# Mutating a nanobody against ribosomal protein eS17

The target is eS17, a protein of the small ribosomal subunit, from a Nitrososphaerota archaeon. The site covers helical surfaces and neighbouring loops, including the C-terminal tail.

Target sequence: MILNRVKKHSTELLNKYPDKFNVDFQQNKKIIDEIAKVRSKELRNQIAGYIASYINKQTKEQNKKIEEDIDQT

Starting nanobody: DVQLVESGGGSVQAGGSLRLSCAASGRISSYAFMAWFRQAPGKEREFVVAINMVDGSTSYADSVKGRFTISVDNAKDTVYLQMNSLKPEDTAVYYCAAVKLIGLEGRLKYYWGLGTQVTVSS

Predicted starting complex, target first:
Amino acid sequence: MILNRVKKHSTELLNKYPDKFNVDFQQNKKIIDEIAKVRSKELRNQIAGYIASYINKQTKEQNKKIEEDIDQT
Amino acid sequence: DVQLVESGGGSVQAGGSLRLSCAASGRISSYAFMAWFRQAPGKEREFVVAINMVDGSTSYADSVKGRFTISVDNAKDTVYLQMNSLKPEDTAVYYCAAVKLIGLEGRLKYYWGLGTQVTVSS
């Protein structure tokens, strides 16, 4: 149940703020403190860790794409 | 977000070396990749090299393997490109890029520098 709550909040934050988070756990903690009201320091840390881990996993999957894709934004 | 400024470009004879620098206005360690691309006159921008900031792995275009080396200095938020054994075909504007993953899908978002000219004469 706690893992499901962490996943749910992490997913909501990534959807609402798709460009705010990054690969660094410590920076993600600060970002959450700035944009969300998480009542528990433990829950905030769990969310920051989940987001960092999620992005790190995707980064390893994207190694090949960086050679092929250029996105002009 | 991040602003990138390249430097170190110039003119060099074939067989020579140059070292490019890319100074970032923010923490480069927060990005998924740092990369170099280049664009020769009349050609599309092409991939040169990237470093995966999560695991440190590097990927080089075949045309530059063994001659170019990417490195990073996290303390200075600076990325380098050491270019050795330069050829006239390496003549281009070189762009630094920071690459971030966006959203649940992990779409790549590129932040481009202004570019620095490298000219290699025979």

Numbering is sequential along each chain, not by an antibody scheme. All structures are predicted, and every effect comes from comparing modelled interfaces, not from measurement.

The nanobody's CDR1 and CDR2 meet the target around Thr59 and Asn63, while CDR3 stretches from the target's Pro18 region to its tail. Each mutant is compared with the parent, meaning the best design so far.

## The CDR2 edge and the loop at target Asp19

When introduced into this binder, S59Y impairs predicted binding. The binder's Ser59 hydrogen-bonds to target Glu67, whereas the much longer tyrosine bonds to target Asn63 instead. The binder's Leu104 also loses contact with target Thr11 and Gln58, so the cost may be partly indirect.

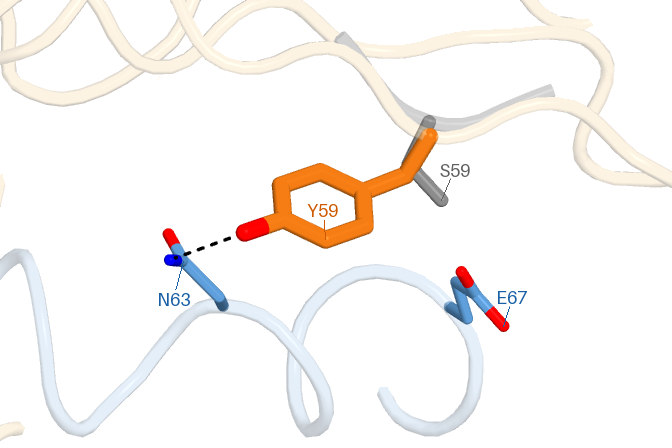
S59Y near target Asn63 and Glu67, with the old side chain gray, the new one orange and target residues blue. The close-ups each come from a single predicted structure, whose polar contacts are dashed; only those that persist from model to model count as bonds in the text.

Honestly, the I102Y mutant looks like a big step backward in the model. Ile102 in CDR3 rests against target Pro18 and Asp19, and with tyrosine the complex cannot be placed reliably. This loop may prefer a compact hydrophobic neighbour.

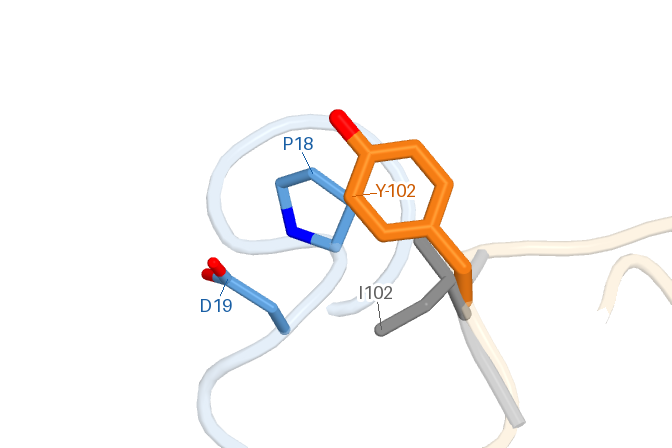
I102Y beside target Pro18 and Asp19.

If K100Q goes ahead, the parent is expected to remain the better binder. Glutamine keeps the lysine's hydrogen bond to the backbone of target Asp19, so local contacts don't explain the decline. Further along, the binder's Leu104 again loses target Thr11 and Gln58.

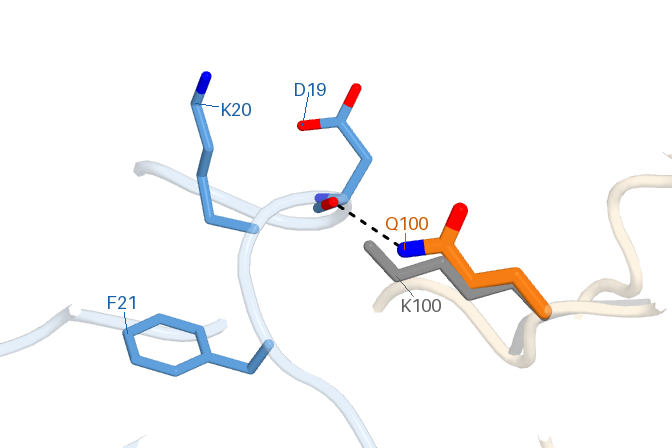
K100Q with target Asp19, Lys20 and Phe21.

## CDR1 and CDR3 against the target helices

Predicted binding deteriorates sharply after F33L. The binder's Phe33 lies across target Thr59, Gln62, Asn63 and Ile66, and leucine yields no dependable model of the complex. Being hydrophobic is apparently not enough, perhaps because covering this patch takes a broad, flat ring.

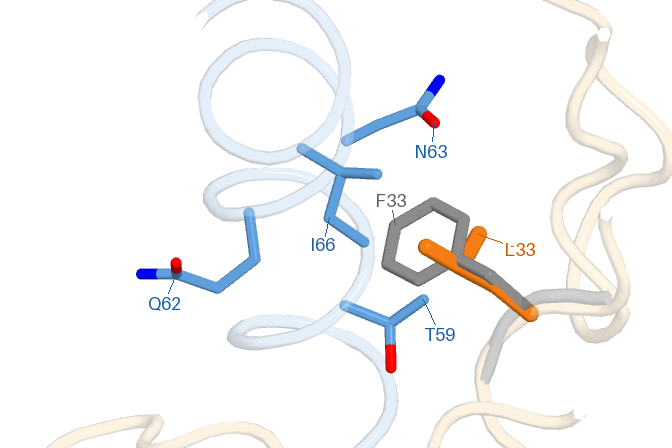
F33L facing target Thr59, Gln62, Asn63 and Ile66.

Grafting Y31D/G106R onto the parent greatly loosens its modelled grip. In the parent, Tyr31 only grazes target Val23, and the Gly106 backbone hydrogen-bonds to target Gln62. The mutant has no trustworthy binding arrangement, and this pair alone cannot tell us which mutation is responsible.

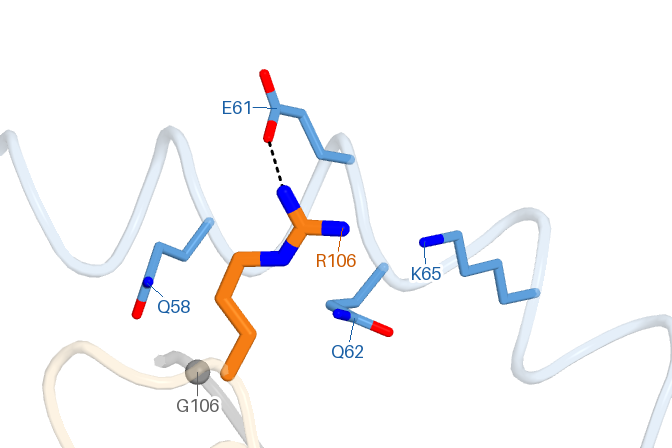
G106R with target Gln58, Glu61, Gln62 and Lys65.

In this binder, L101M/I102F impairs predicted binding. Met101 keeps the leucine's contact with target Gln58 but trades Thr59 for Ile55 and Gln62, while Phe102 stays against target Pro18 and Asp19.

The binder gains a salt bridge from Lys109 to target Asp19 and a bond from its Glu105 backbone to target Tyr54. However, its Leu104 loses target Thr11 and the backbone hydrogen bonds to target Tyr54 and Gln58. The new contacts seem not to make up for unsettling this part of CDR3.

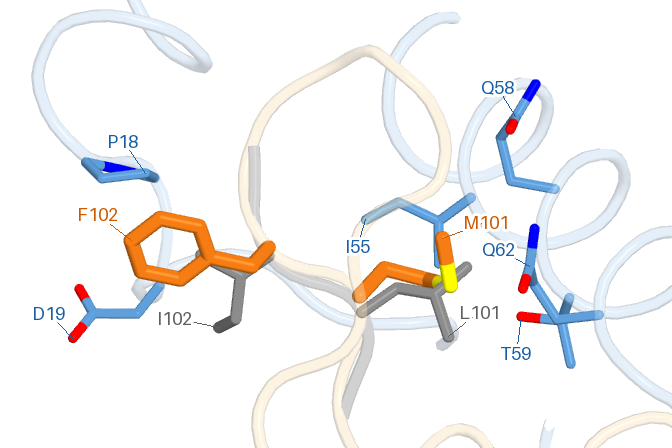
L101M/I102F with target Pro18, Asp19, Ile55, Gln58, Thr59 and Gln62.

The A32L/L104F mutant looks like a major computed setback. The binder's Ala32 sits against target Thr59, and its Leu104 nestles among target Thr11, Leu14, Asn15 and Tyr54. With both enlarged, the docking becomes uncertain. Crowding is plausible at either spot.

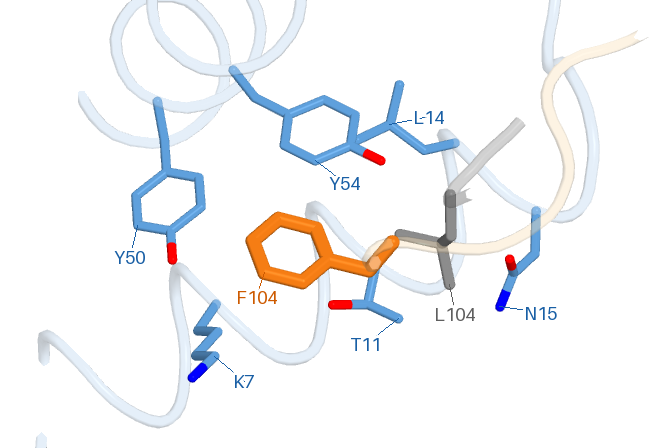
L104F among target Lys7, Thr11, Leu14, Asn15, Tyr50 and Tyr54.

With Y31D alone, the parent is predicted to be by far the better binder. No reliable complex emerges, which the tyrosine's faint contact with target Val23 doesn't explain. The ring might support the shape of CDR1. This mutation is also enough to account for the earlier pair, leaving G106R's own effect unknown.

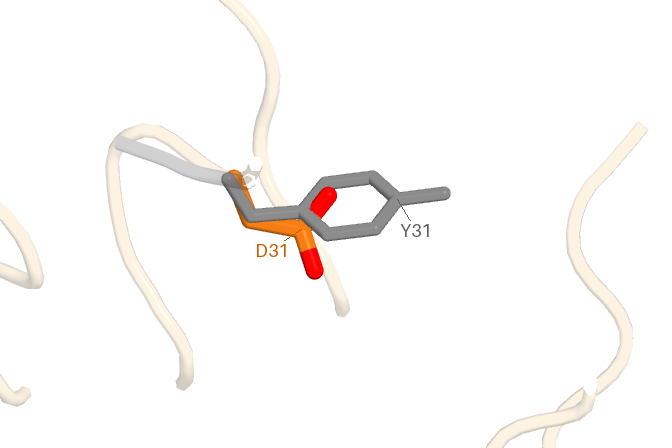
Y31D, with no target residue close enough to draw.

Modelled binding falls steeply after S29T/F33Q, and the binder's position becomes uncertain. Its Ser29 only brushes target Val23, whereas its Phe33 covers the patch from target Thr59 to Ile66. Given the leucine result, losing the ring is the likelier cause, though neither mutation is isolated.

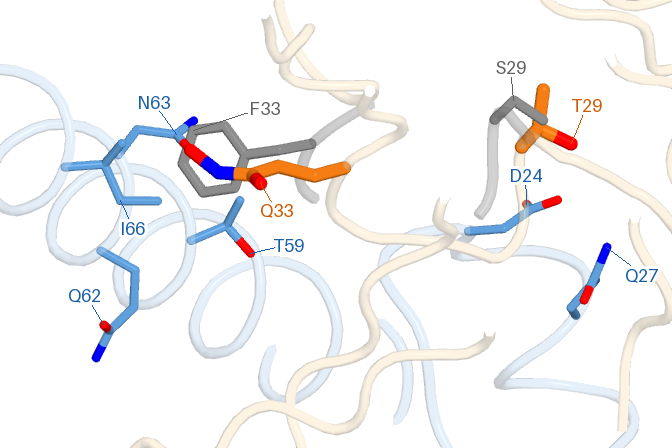
S29T/F33Q with target Asp24, Gln27, Thr59, Gln62, Asn63 and Ile66.

Putting F33K on the parent drastically weakens its predicted grip, again without a credible bound structure. Lysine is long but narrow and charged, a poor substitute for a ring lying against target Thr59 and Ile66. All the replacements at this position point toward a need for an aromatic face.

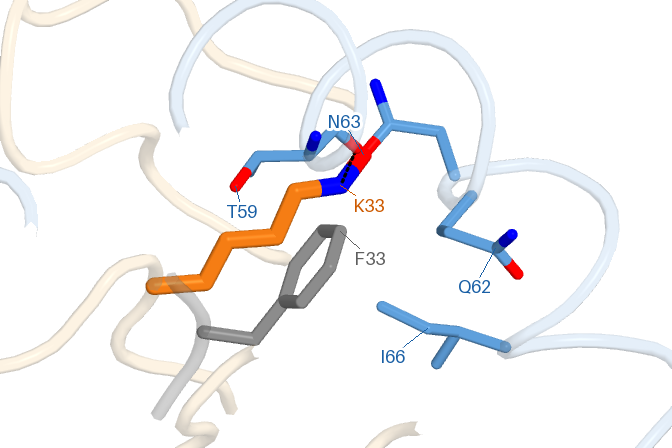
F33K facing target Thr59, Gln62, Asn63 and Ile66.

When introduced together, A32L/L104V severely impairs predicted binding and leaves the complex unresolved. Valine may be too short to fill the binder's Leu104 niche beside target Leu14 and Tyr54. But both mutants at 104 also carry A32L, so crowding target Thr59 could explain both results.

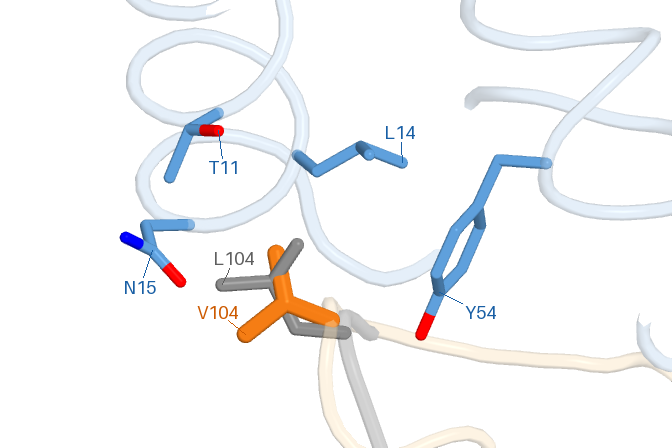
L104V among target Thr11, Leu14, Asn15 and Tyr54.

## The end of CDR3

The L108R mutant looks like an improvement in the model, and it becomes the parent. Arginine keeps the leucine's contacts with target Gln62 and Lys65 and adds a hydrogen bond to Gln62. Its long stem can probably do the leucine's job while its tip suits the polar surroundings.

The binder's Leu101 also picks up target Gln62. Hydrogen bonds from its Ser59 to target Glu67 and from its Tyr110 to the target Asp69 backbone disappear, so neither seems essential.

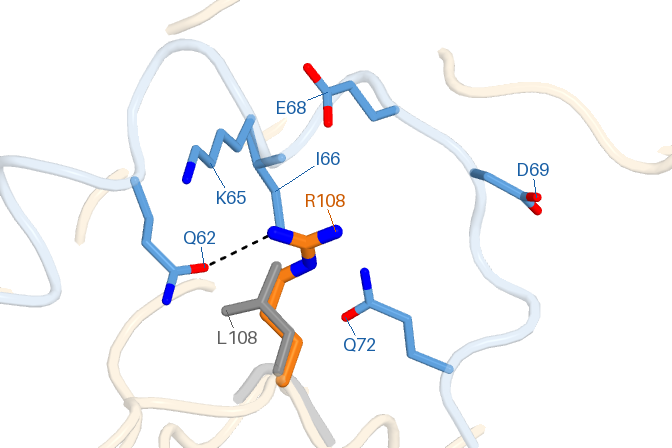
L108R with target Gln62, Lys65, Ile66, Glu68, Asp69 and Gln72.

If R108T/K109I goes ahead, the parent is expected to bind far better. Thr108 loses the arginine's hydrogen bond and only skims target Gln62 and Asp69. Ile109 gives up the lysine's slight contact with target Asp19. Lost reach at 108 is a reasonable suspect, but the effects cannot be separated.

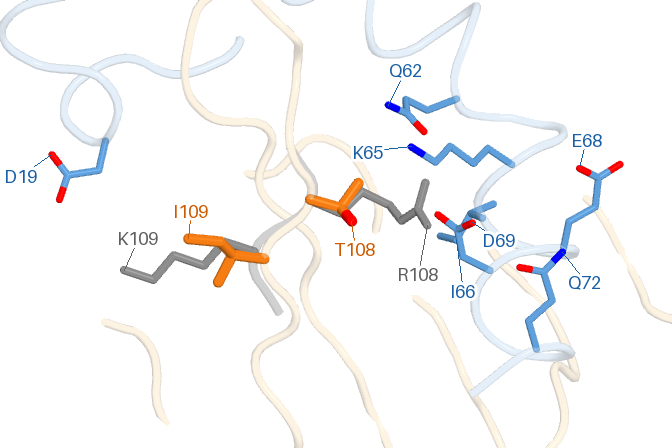
R108T/K109I with target Asp19, Gln62, Lys65, Ile66, Glu68, Asp69 and Gln72.

## Around target Thr59 and Asn63

Computed binding deteriorates badly after N52R. The binder's Asn52 hydrogen-bonds to target Asn63, while arginine lies against target Thr59 and Lys60, near a like charge. The binder's Ala32 and Val54 both lose target Thr59, and Val54 also loses target Val23.

The binder's Ser59 regains its bond to target Glu67 and its Arg108 reaches target Ile66, but the bulky arginine at 52 appears to displace more valuable contacts.

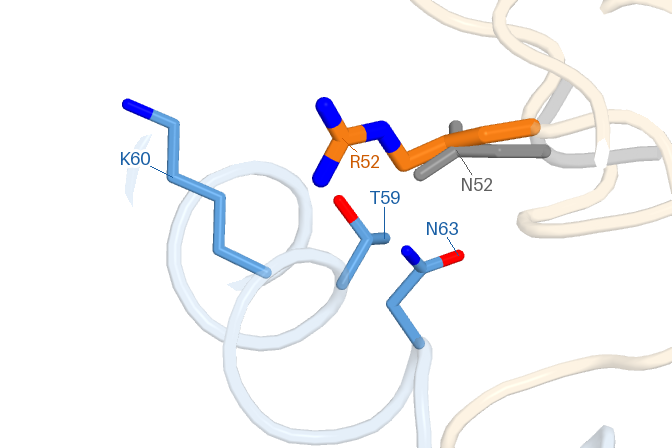
N52R with target Thr59, Lys60 and Asn63.

Grafting L101H onto the parent greatly loosens its predicted grip, with no convincing placement on the target. The binder's Leu101 fits against target Gln58, Thr59 and Gln62. Although these residues are polar, their carbon portions probably suit leucine better than a rigid, polar ring.

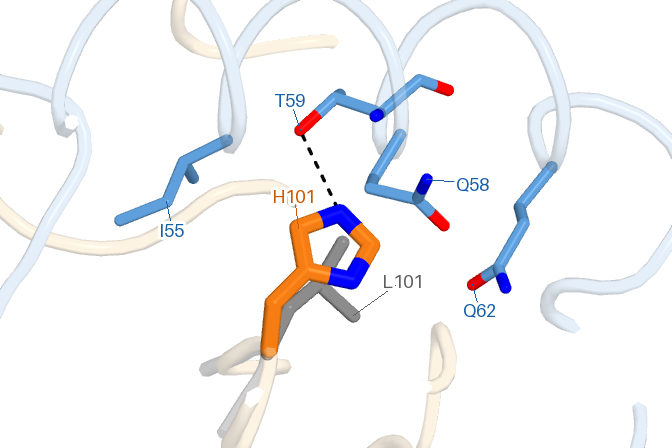
L101H with target Ile55, Gln58, Thr59 and Gln62.

In this binder, D55E has essentially no effect on predicted binding, so the parent stays. Aspartate hardly reaches target Asn63, and the longer glutamate hydrogen-bonds to it. An exposed bond like this may gain little over bonding to water.

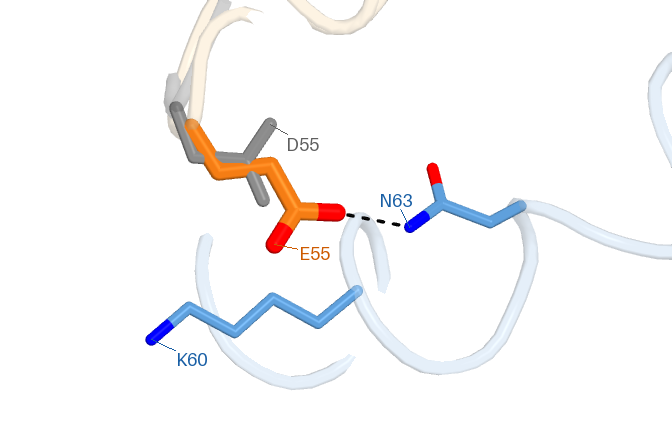
D55E near target Lys60 and Asn63.

## CDR3 and the target tail

The K100F/Y110A mutant looks like a predicted step forward and becomes the parent. Phe100 drops the lysine's bond to the target Asp19 backbone and makes no consistent target contact. Ala110 touches target Ile70 and Asp71, where tyrosine touched Ile70 and Thr73.

Meanwhile, the binder's Val99 and Arg108 gain target Ile70, and Arg108 bonds to the target Asp69 backbone, although the binder's Phe47 loses target Ile66. Removing the tyrosine's bulk may let the tail settle closer, but neither mutation can be credited alone.

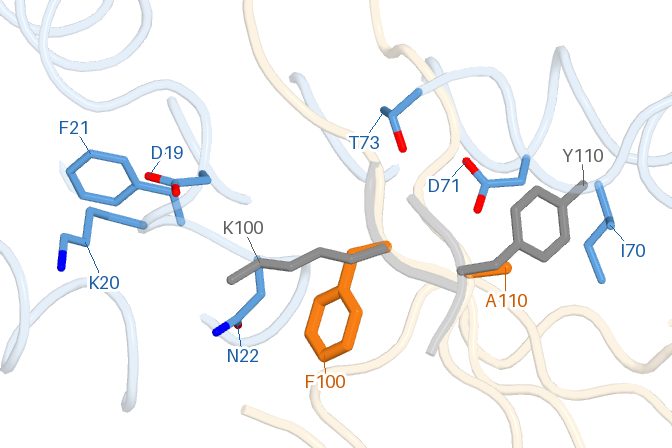
K100F/Y110A with target Asp19, Lys20, Phe21, Asn22, Ile70, Asp71 and Thr73.

If G106Y goes ahead, the parent is predicted to be much the stronger binder. The binder's Gly106 bonds through its backbone to target Gln62, and tyrosine leaves the binding mode undefined. The loop may need glycine's flexibility, or there may be no room for a large side chain.

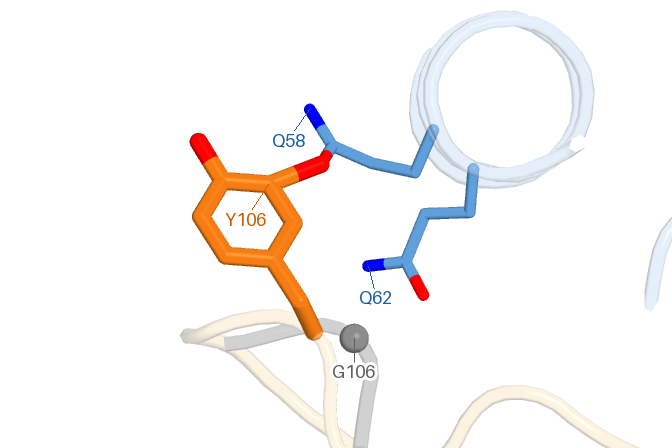
G106Y beside target Gln58 and Gln62.

## What this target wants

The best design carries K100F/L108R/Y110A. It has a confidently modelled interface and is predicted to bind far better than the starting nanobody.

Final sequence: DVQLVESGGGSVQAGGSLRLSCAASGRISSYAFMAWFRQAPGKEREFVVAINMVDGSTSYADSVKGRFTISVDNAKDTVYLQMNSLKPEDTAVYYCAAVFLIGLEGRRKAYWGLGTQVTVSS

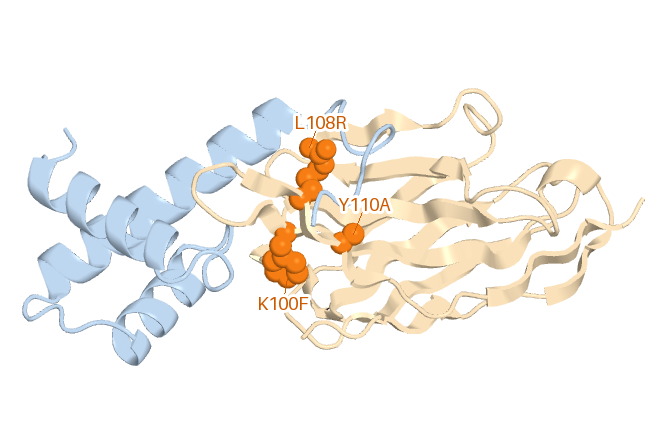
The final complex, with the target pale blue, the binder pale orange and side chains that differ from the start as orange spheres.

Along the target's Thr59 to Ile66 stretch, the predictions favor a binder with aromatic Phe33, a short hydrogen-bonding Asn52, aliphatic Leu101 and Gly106. They also favor compact Ile102 against target Pro18, and keeping Tyr31 despite its minimal contact. The binder's Ala32 and Leu104 are best left alone, though they were only changed together.

Toward the tail, the predictions favor a long, hydrogen-bonding Arg108, which in the final model forms a salt bridge with target Asp69 and bonds to target Gln62 and Gln72, despite nearby target Lys65. Small Ala110 is favored in combination with Phe100. Target Ile70 is met by hydrophobic binder residues, including Phe37, Val99 and Trp112.

The models argue against removing the binder's rings at 31 and 33, adding bulk at 52, 59, 102 or 106, and putting a polar ring at 101. An extra hydrogen bond at the edge offers no predicted gain by itself.